# Side-chain substitutions in a nanobody directed at HypA

Target, the hydrogenase maturation factor HypA from Actinomycetes: MHELAIAESIVDAVCDKAVGRRVHRVTLRVGALTAVVPEAMRFCFDLAVEGTVADGAALEIVELPGAASCRSCGATVMLESPILLCSCGSADLAVTAGRELQIVSMEVG

Starting binder, a nanobody (VHH) of 121 residues: QVQLVESGGGLVQAGDSLRLSCAASGLIFRLKNMGWFRQAPGREREFVASIKNEKTVIYGTDSVKGRFAISRDNAKNTMYLQMNSLKPEDTAVYYCAALYKDDSGGKETYWGQGTQVTVSS

Predicted structure:
């Protein structure tokens, strides 16, 4: 997983939206299927904000569970790992949740 | 100021082990968070592992397979990355990074120059 590159992209987006204002907090929504390690993301975020208006900002991470719909039997499958297998034995799943990687909010001022 | 110097890289064969060192020198003994990154040719620099306050260890996805171990010797101001069962896909320049962060939110970041690890098949 490329947490540093992700953190740099997040900081770029945050700084663009801040329009010169100081950023004090950034809230991310991170799905379980992204394989993002929250503590690694926090370390990389602190490295990425250096010298920007987001320097010193707090990073809040909201973790979301993974879910899929089985195309074979129609069951909803809850996913805690990237293994996509239904209890019916099918691997034909449509992921419905867990791939989120998005900025939900930021506090400026 | 703080300087970080990586060492221990080299050319090895698949299955070999290497131990990388990141020696910190200079004024500050307050480097609480340190980590390893790597960059293969044509790819973005990626997180490998970090260690916080000499005991909290975090690994990236590849190191979750139990091949890499990060450690820190605060008496020597040195961080280590033990790399076992090396694979050609581990070939990269390995960088150490350190984050100094005070209680008031001030911080400084430091990067080493990198050490090349090449794993032949």
């Amino acid at each position: 997983m490329h947490e540093l590159a992700i953190a740099e992209s997040i900081v770029d987006a945050v700084c663009d939206k801040a329009v010169g204002r100081r950023v004090h907090r950034v809230t991310l929504r991170v799905g379980a299927l992204t394989a993002v390690v929250p503590e690694a993301m926090r370390f990389c975020f602190d490295l990425a904000v250096e010298g920007t208006v987001a320097d010193g900002a707090a990073l809040e991470i909201v973790e979301l569970p993974g879910a899929a719909s089985c195309r074979s039997c129609g069951a909803t499958v809850m996913l805690e790992s990237p293994i996509l297998l239904c209890s019916c034995g099918s691997a034909d799943l449509a992921v419905t949740a867990g791939r989120e990687l998005q900025i939900v909010s930021m506090e400026v001022g | 100021q703080v300087q970080l110097v990586e060492s221990g890289g080299g050319l090895v064969q698949a299955g070999d082990s290497l131990r990388l060192s990141c020696a910190a020198s200079g004024l500050i003994f307050r480097l609480k968070n340190m980590g390893w990154f790597r960059q293969a040719p044509g790819r973005e620099r990626e997180f490998v592992a970090s260690i916080k306050n000499e005991k909290t260890v975090i690994y990236g996805t590849d190191s979750v397979k139990g091949r890499f171990a990060i450690s820190r010797d605060n008496a020597k101001n040195t961080m280590y990355l033990q790399m076992n069962s090396l694979k050609p896909e581990d070939t990269a320049v390995y960088y150490c990074a350190a984050l100094y962060k005070d209680d008031s939110g001030g911080k400084e970041t430091y990067w080493g120059q990198g050490t090349q690890v090449t794993v032949s098949s």

The site is mostly helical, with a hydrophobic patch of target residues L4, A40, F43, C44 and L47 bordered by the acidic E39, D46 and E50. The starting nanobody covers the patch with framework residues F37, F47 and W111, while its CDR3 loop reaches target D46 and E50. Numbering is sequential along each chain and follows no antibody scheme. All structures and outcomes here are computed predictions, untested by experiment.

## S50V and K107V

For the S50V/K107V variant, predicted affinity falls relative to the starting design. Beforehand, S50 in CDR2 rests against target F43, and K107 in CDR3 forms a salt bridge with target D46. The variant has no reliable binding pose. Valine cannot supply the salt bridge, which may contribute, but the two effects are not separated.

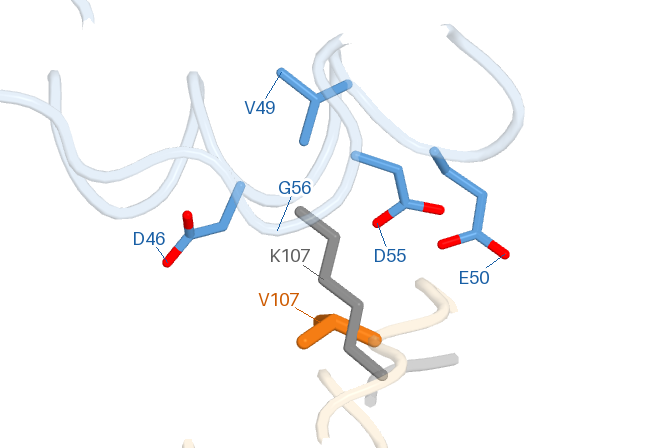
K107V laid onto the earlier pose, with the old side chain gray, the new one orange, and target residues including D46 and D55 blue. The close-ups each come from a single predicted structure, whose polar contacts are dashed; the text follows the consensus of the predictions, so the two can differ.

## S50T and L99Y

Following S50T and L99Y, modelled binding is reduced. Both original residues touch target F43, and L99 in CDR3 also meets target D46. Their larger replacements may crowd this surface, although the complex is too uncertain to show it.

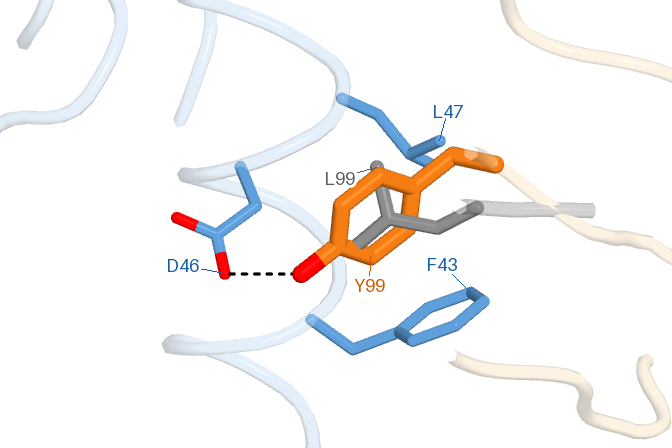
L99Y with target F43, D46 and L47.

## T109Y

Should T109Y be made, recognition of the target is expected to deteriorate. T109 in CDR3 lies against target L47 and E50. The tyrosine variant cannot be placed with confidence, possibly because the ring needs more room than this position offers.

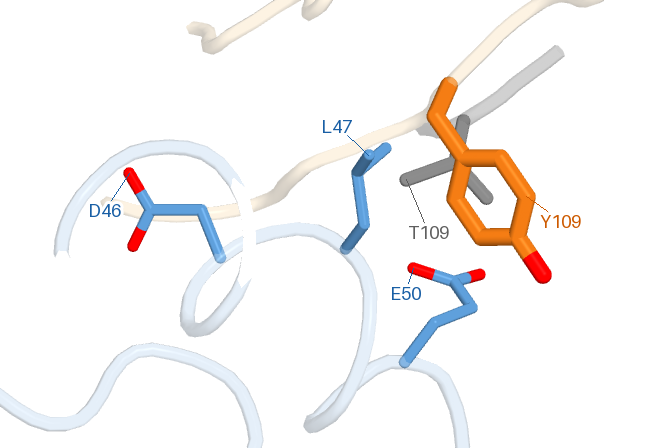
T109Y with target D46, L47 and E50.

## K107L and T109N

Given K107L and T109N, predicted binding is about the same. The nanobody, however, adopts a different pose. L107 gives up the salt bridge, contacts target L4, E8, L47 and A48, and hydrogen-bonds to E8 through its backbone, while N109 meets target L4. The rearrangement brings no advantage, so the starting design is retained.

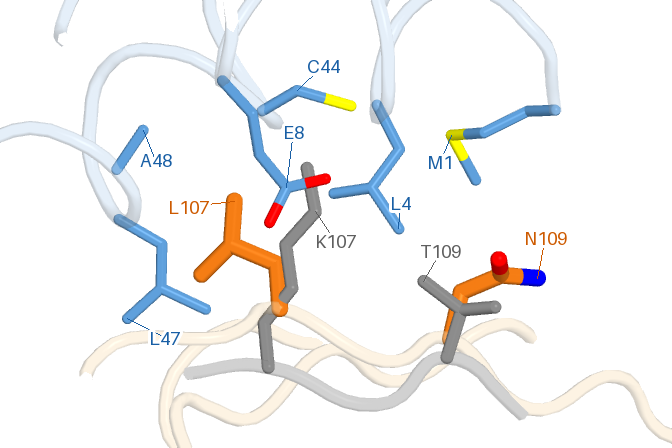
K107L and T109N near target L4, E8, L47 and A48, with the old binder laid onto the new pose.

## L99T and K107P

Consider L99T with K107P: computed affinity is lowered. These substitutions replace the leucine against target F43 and D46 and the lysine paired with D46, and no dependable pose emerges. Less hydrophobic surface, the missing charge and proline's restriction of the backbone could each play a part.

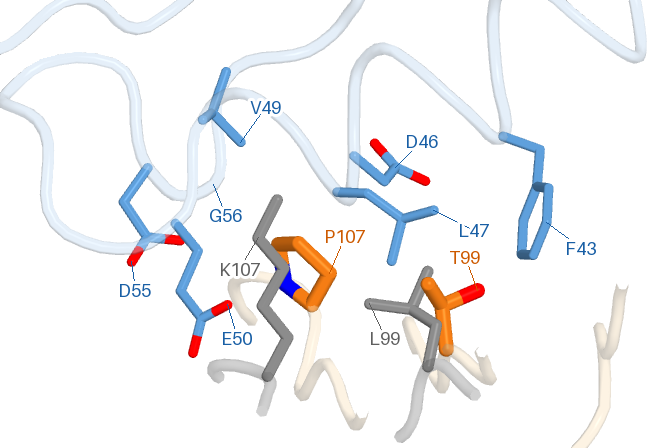
K107P and L99T near target F43, D46 and L47.

## E108T and T109S

For the E108T/T109S variant, predicted affinity rises. Where T109 lies against target L47 and E50, S109 hydrogen-bonds to E50 through both its side chain and its backbone. Its CDR3 neighbour at 108 only grazes E50 in either design, but removing a negative charge there may ease repulsion. Either substitution could account for the gain, and both are carried forward.

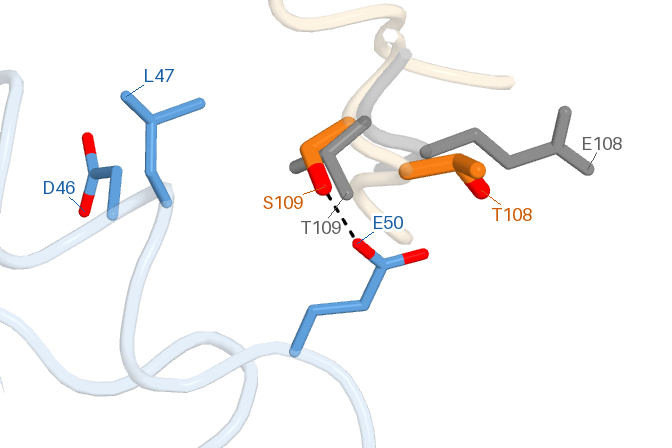
T109S and E108T with target D46, L47 and E50.

## G35E and A97N

Following G35E and A97N, modelled binding is greatly reduced relative to the best design so far. G35 in CDR1 just reaches target F43, and A97 in CDR3 sits against target L47. The variant yields no trustworthy complex. Larger polar groups are probably costly to bury against these hydrophobic residues.

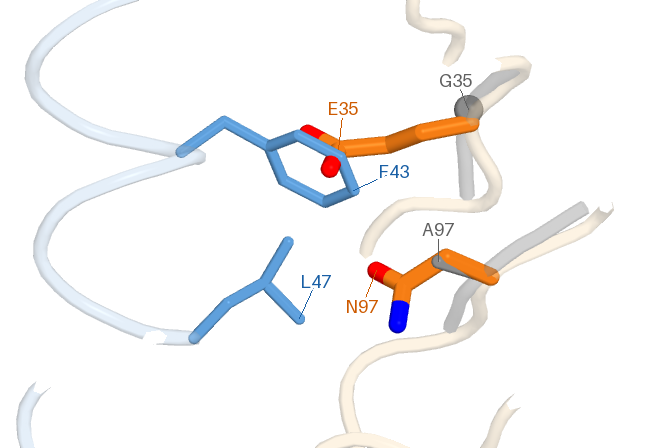
G35E and A97N laid onto the earlier pose, with target F43 and L47.

## S109Y

Should S109Y be made, recognition is predicted to deteriorate. The serine hydroxyl that bonds to target E50 is removed, and the pose becomes uncertain. Tyrosine thus does worse than both threonine and serine here, suggesting a preference for a small side chain.

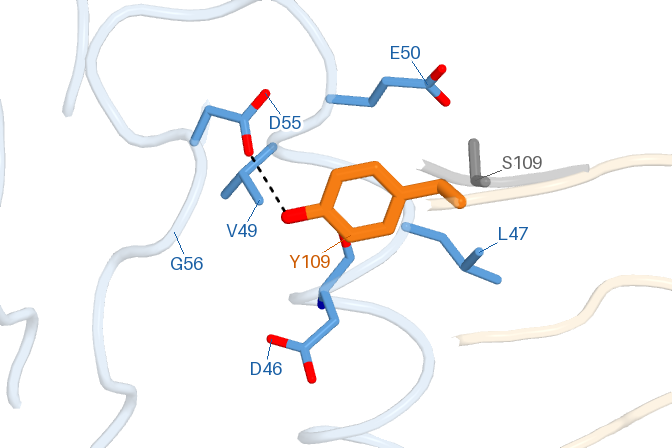
S109Y near target D46, L47 and E50.

## K107Y

Given K107Y, expected binding is diminished. Tyrosine still rests against target D46 but cannot form the lysine's salt bridge. This single substitution suggests that contact alone is a poor replacement for a polar interaction at the acidic border.

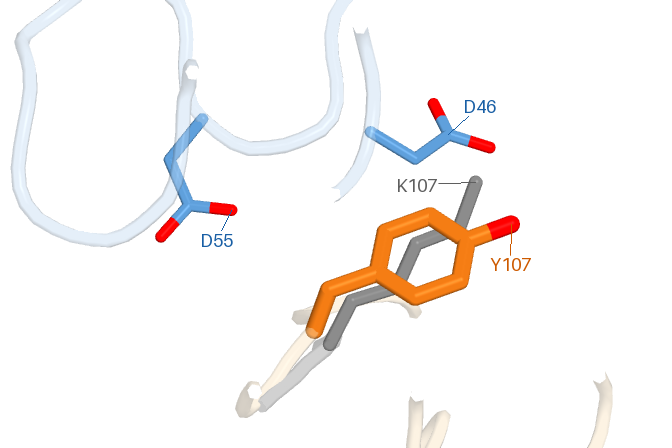
K107Y with target D46 and D55.

## N33E

Consider N33E: relative to the best design so far, computed affinity is raised. This CDR1 residue lies against target F43 as either asparagine or glutamate, so the contacts do not explain the gain. E33 is carried forward with T108 and S109.

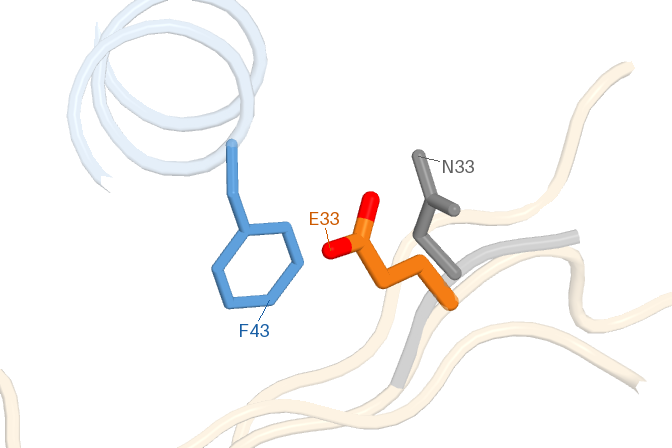
N33E with target F43.

## E33R and L99M

For the E33R/L99M variant, predicted affinity falls steeply. E33 touches target F43, and L99 now spans target F43, D46 and L47. The variant reverses the charge of the first and makes the second unbranched and more flexible. Without a reliable pose or separate variants, the loss cannot be assigned to either.

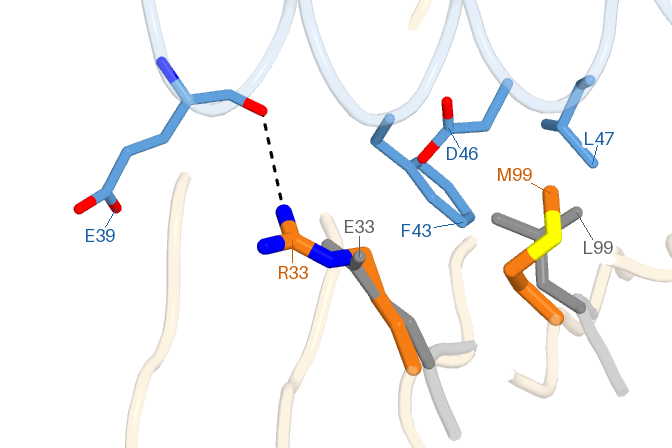
L99M and E33R with target E39, F43, D46 and L47.

## E33W and K107N

Following E33W and K107N, modelled binding is sharply reduced. W33 stays against target F43. N107 remains beside target D46 and hydrogen-bonds to target D55 through side chain and backbone, while binder K101 takes over the salt bridge with D46. Binder A97 and S109 lose contact with target L47. This mix of gains and losses does not readily explain so large a drop, though the bulk of tryptophan may contribute.

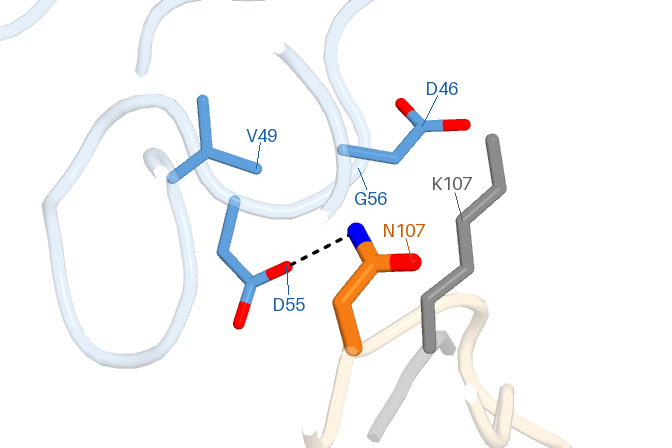
K107N with target D46, V49, D55 and G56.

## Y59W and L99F

Should Y59W and L99F be made, recognition is expected to deteriorate severely. Y59 in CDR2 only brushes target V37, whereas L99 sits among target F43, D46 and L47. The variant cannot be confidently positioned. A ring may fit poorly at 99, consistent with the L99Y variant, but neither variant isolates that position.

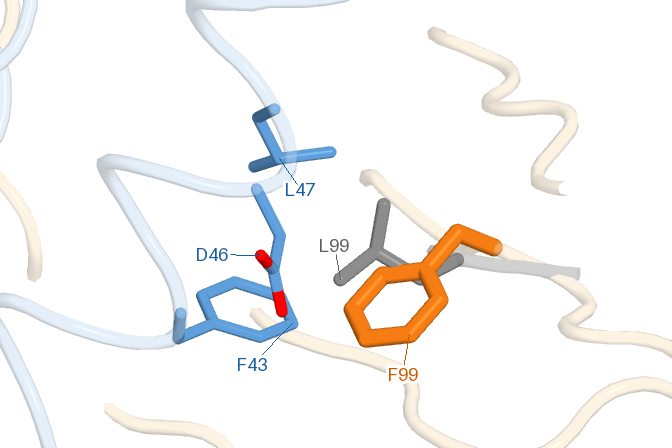
L99F with target F43, D46 and L47.

## G106L and K107S

Given G106L and K107S, predicted binding is improved. G106 in CDR3 has no consistent target contact, whereas L106 rests against D55 in a target loop. S107 hydrogen-bonds to the backbone of target D46 and engages D55 through both its hydroxyl and its own backbone. Binder K101 now lies against D46 and supplies the salt bridge that K107 gives up, while binder A97 and S109 lose contact with target L47.

A short polar residue at 107 appears to extend the hydrogen bonding while another lysine preserves the charge pairing. Much the same rearrangement occurs with E33W/K107N, so it does not guarantee a gain. L106 and S107 are carried forward together, their separate contributions unresolved.

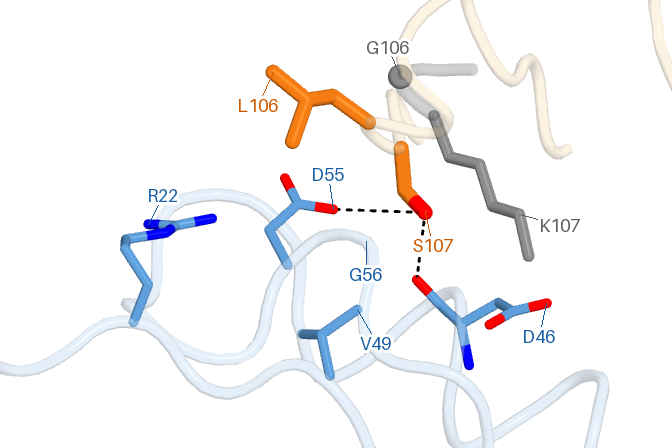
K107S and G106L near target R22, D46 and D55.

## L106P

Consider L106P: computed affinity is lowered. Proline still touches target D55, but binder K101 loses its close packing against target D46 while keeping the salt bridge. The constrained backbone may shift the loop enough to loosen a contact several residues away.

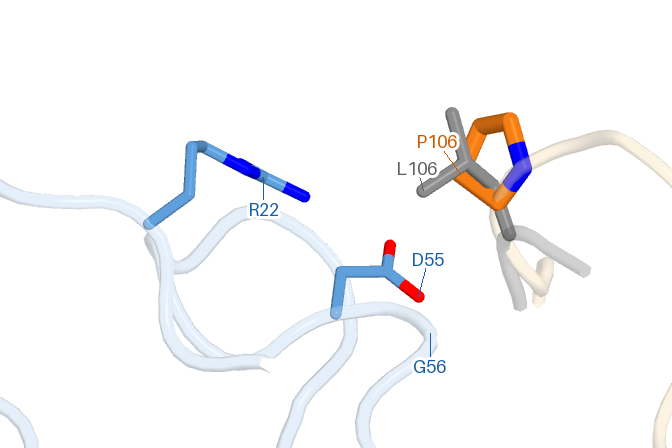
L106P with target R22, D55 and G56.

## E33F

For the E33F variant, predicted affinity falls far below that of the best design so far. E33 touches only target F43, while F33 also reaches target D46, L47 and E50 in a different pose. Broader contact by one residue seems to come at the expense of the interface as a whole. The tryptophan and arginine variants are likewise consistent with large side chains being unsuitable here.

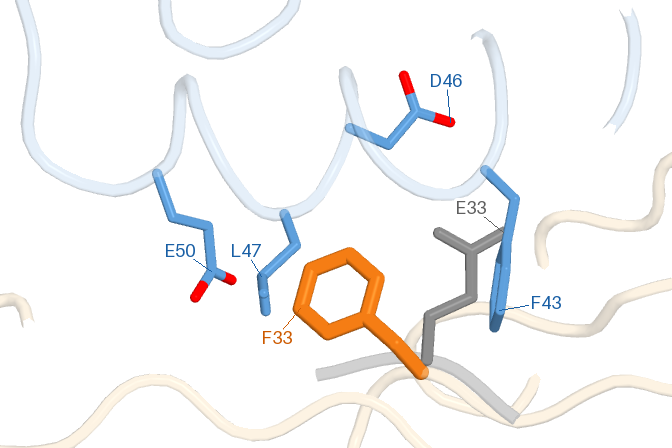
E33F near target F43, D46, L47 and E50, with the old binder laid onto the new pose.

## A97F and L99R

Following A97F and L99R, modelled binding is much reduced. A97 by now only skims target F43, while L99 covers target F43, D46 and L47. No reliable complex is obtained. Arginine could in principle pair with D46, but a charge and a new ring beside the hydrophobic patch may be hard to accommodate.

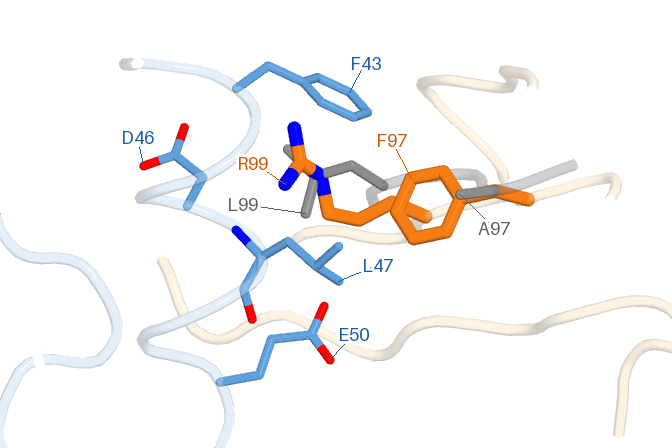
L99R and A97F with target F43, D46, L47 and E50.

## S107D

Should S107D be made, recognition is predicted to deteriorate. The serine's hydrogen bonds to target D46 and D55 disappear, and the new carboxylate sits close to that of D46. Binder K101 loses both its packing and its salt bridge with D46. Repulsion and the lost bonds plausibly outweigh the contact that binder A97 regains with target L47.

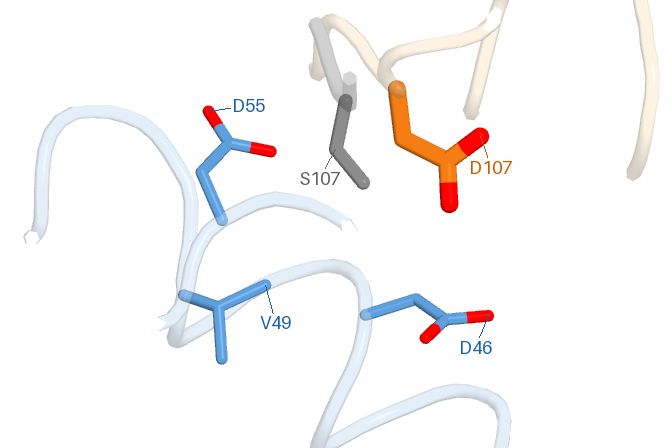
S107D with target D46, V49 and D55.

## I58T and K101R

Given I58T and K101R, expected binding is essentially unaltered. In CDR2, threonine keeps the isoleucine's contacts with target E39 and A40. R101 preserves the salt bridge with target D46 without the lysine's packing, and binder L99 loses contact with target F43. The retained interactions appear sufficient, but with no gain, neither substitution is kept.

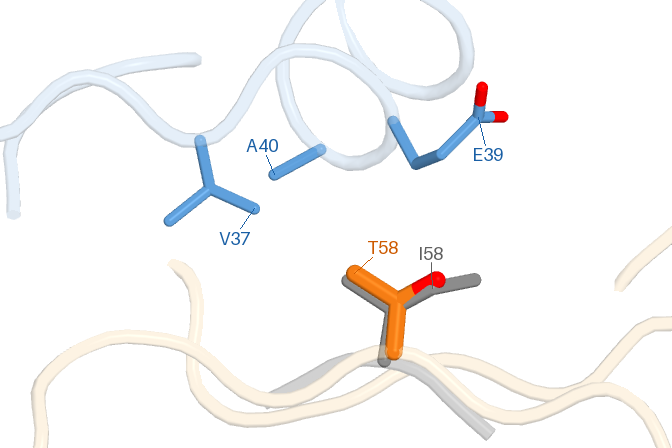
I58T with target V37, E39 and A40.

## The final design and what the target favors

Best design overall: QVQLVESGGGLVQAGDSLRLSCAASGLIFRLKEMGWFRQAPGREREFVASIKNEKTVIYGTDSVKGRFAISRDNAKNTMYLQMNSLKPEDTAVYYCAALYKDDSGLSTSYWGQGTQVTVSS

It carries N33E, G106L, K107S, E108T and T109S. Its interface is modelled with confidence, and its predicted binding is far better than that of the starting design.

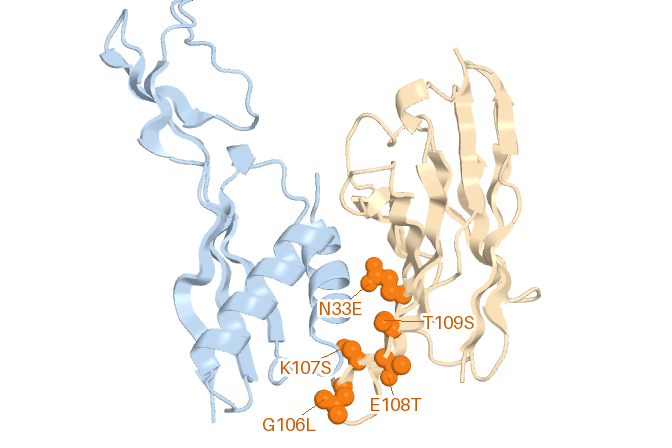
The final complex, with the target pale blue, the binder pale orange and the side chains that differ from the start as orange spheres.

The predictions favor a hydrophobic center with polar partners for the acidic border. Binder F37, F47 and W111 together cover target L4, A40, F43, C44 and L47, with binder R45 also against L4 and binder K52 paired with target E39. None of these binder positions is varied, so their importance is inferred from the structure. Nearby, the predictions favor glutamate at 33, leucine at 99 and small residues at 35, 50 and 97, although only 33 is ever changed alone.

Along CDR3, they favor a positive residue at 101 for target D46, leucine at 106 with serine at 107 for target D55 and the D46 backbone, and threonine at 108 beside a serine at 109 that bonds to target E50. They argue against phenylalanine at 33, proline at 106, aspartate at 107 and tyrosine at 107 or 109. The paired substitutions also suggest avoiding added bulk at 35, 50, 97 and 99, where the binder faces target F43 and L47.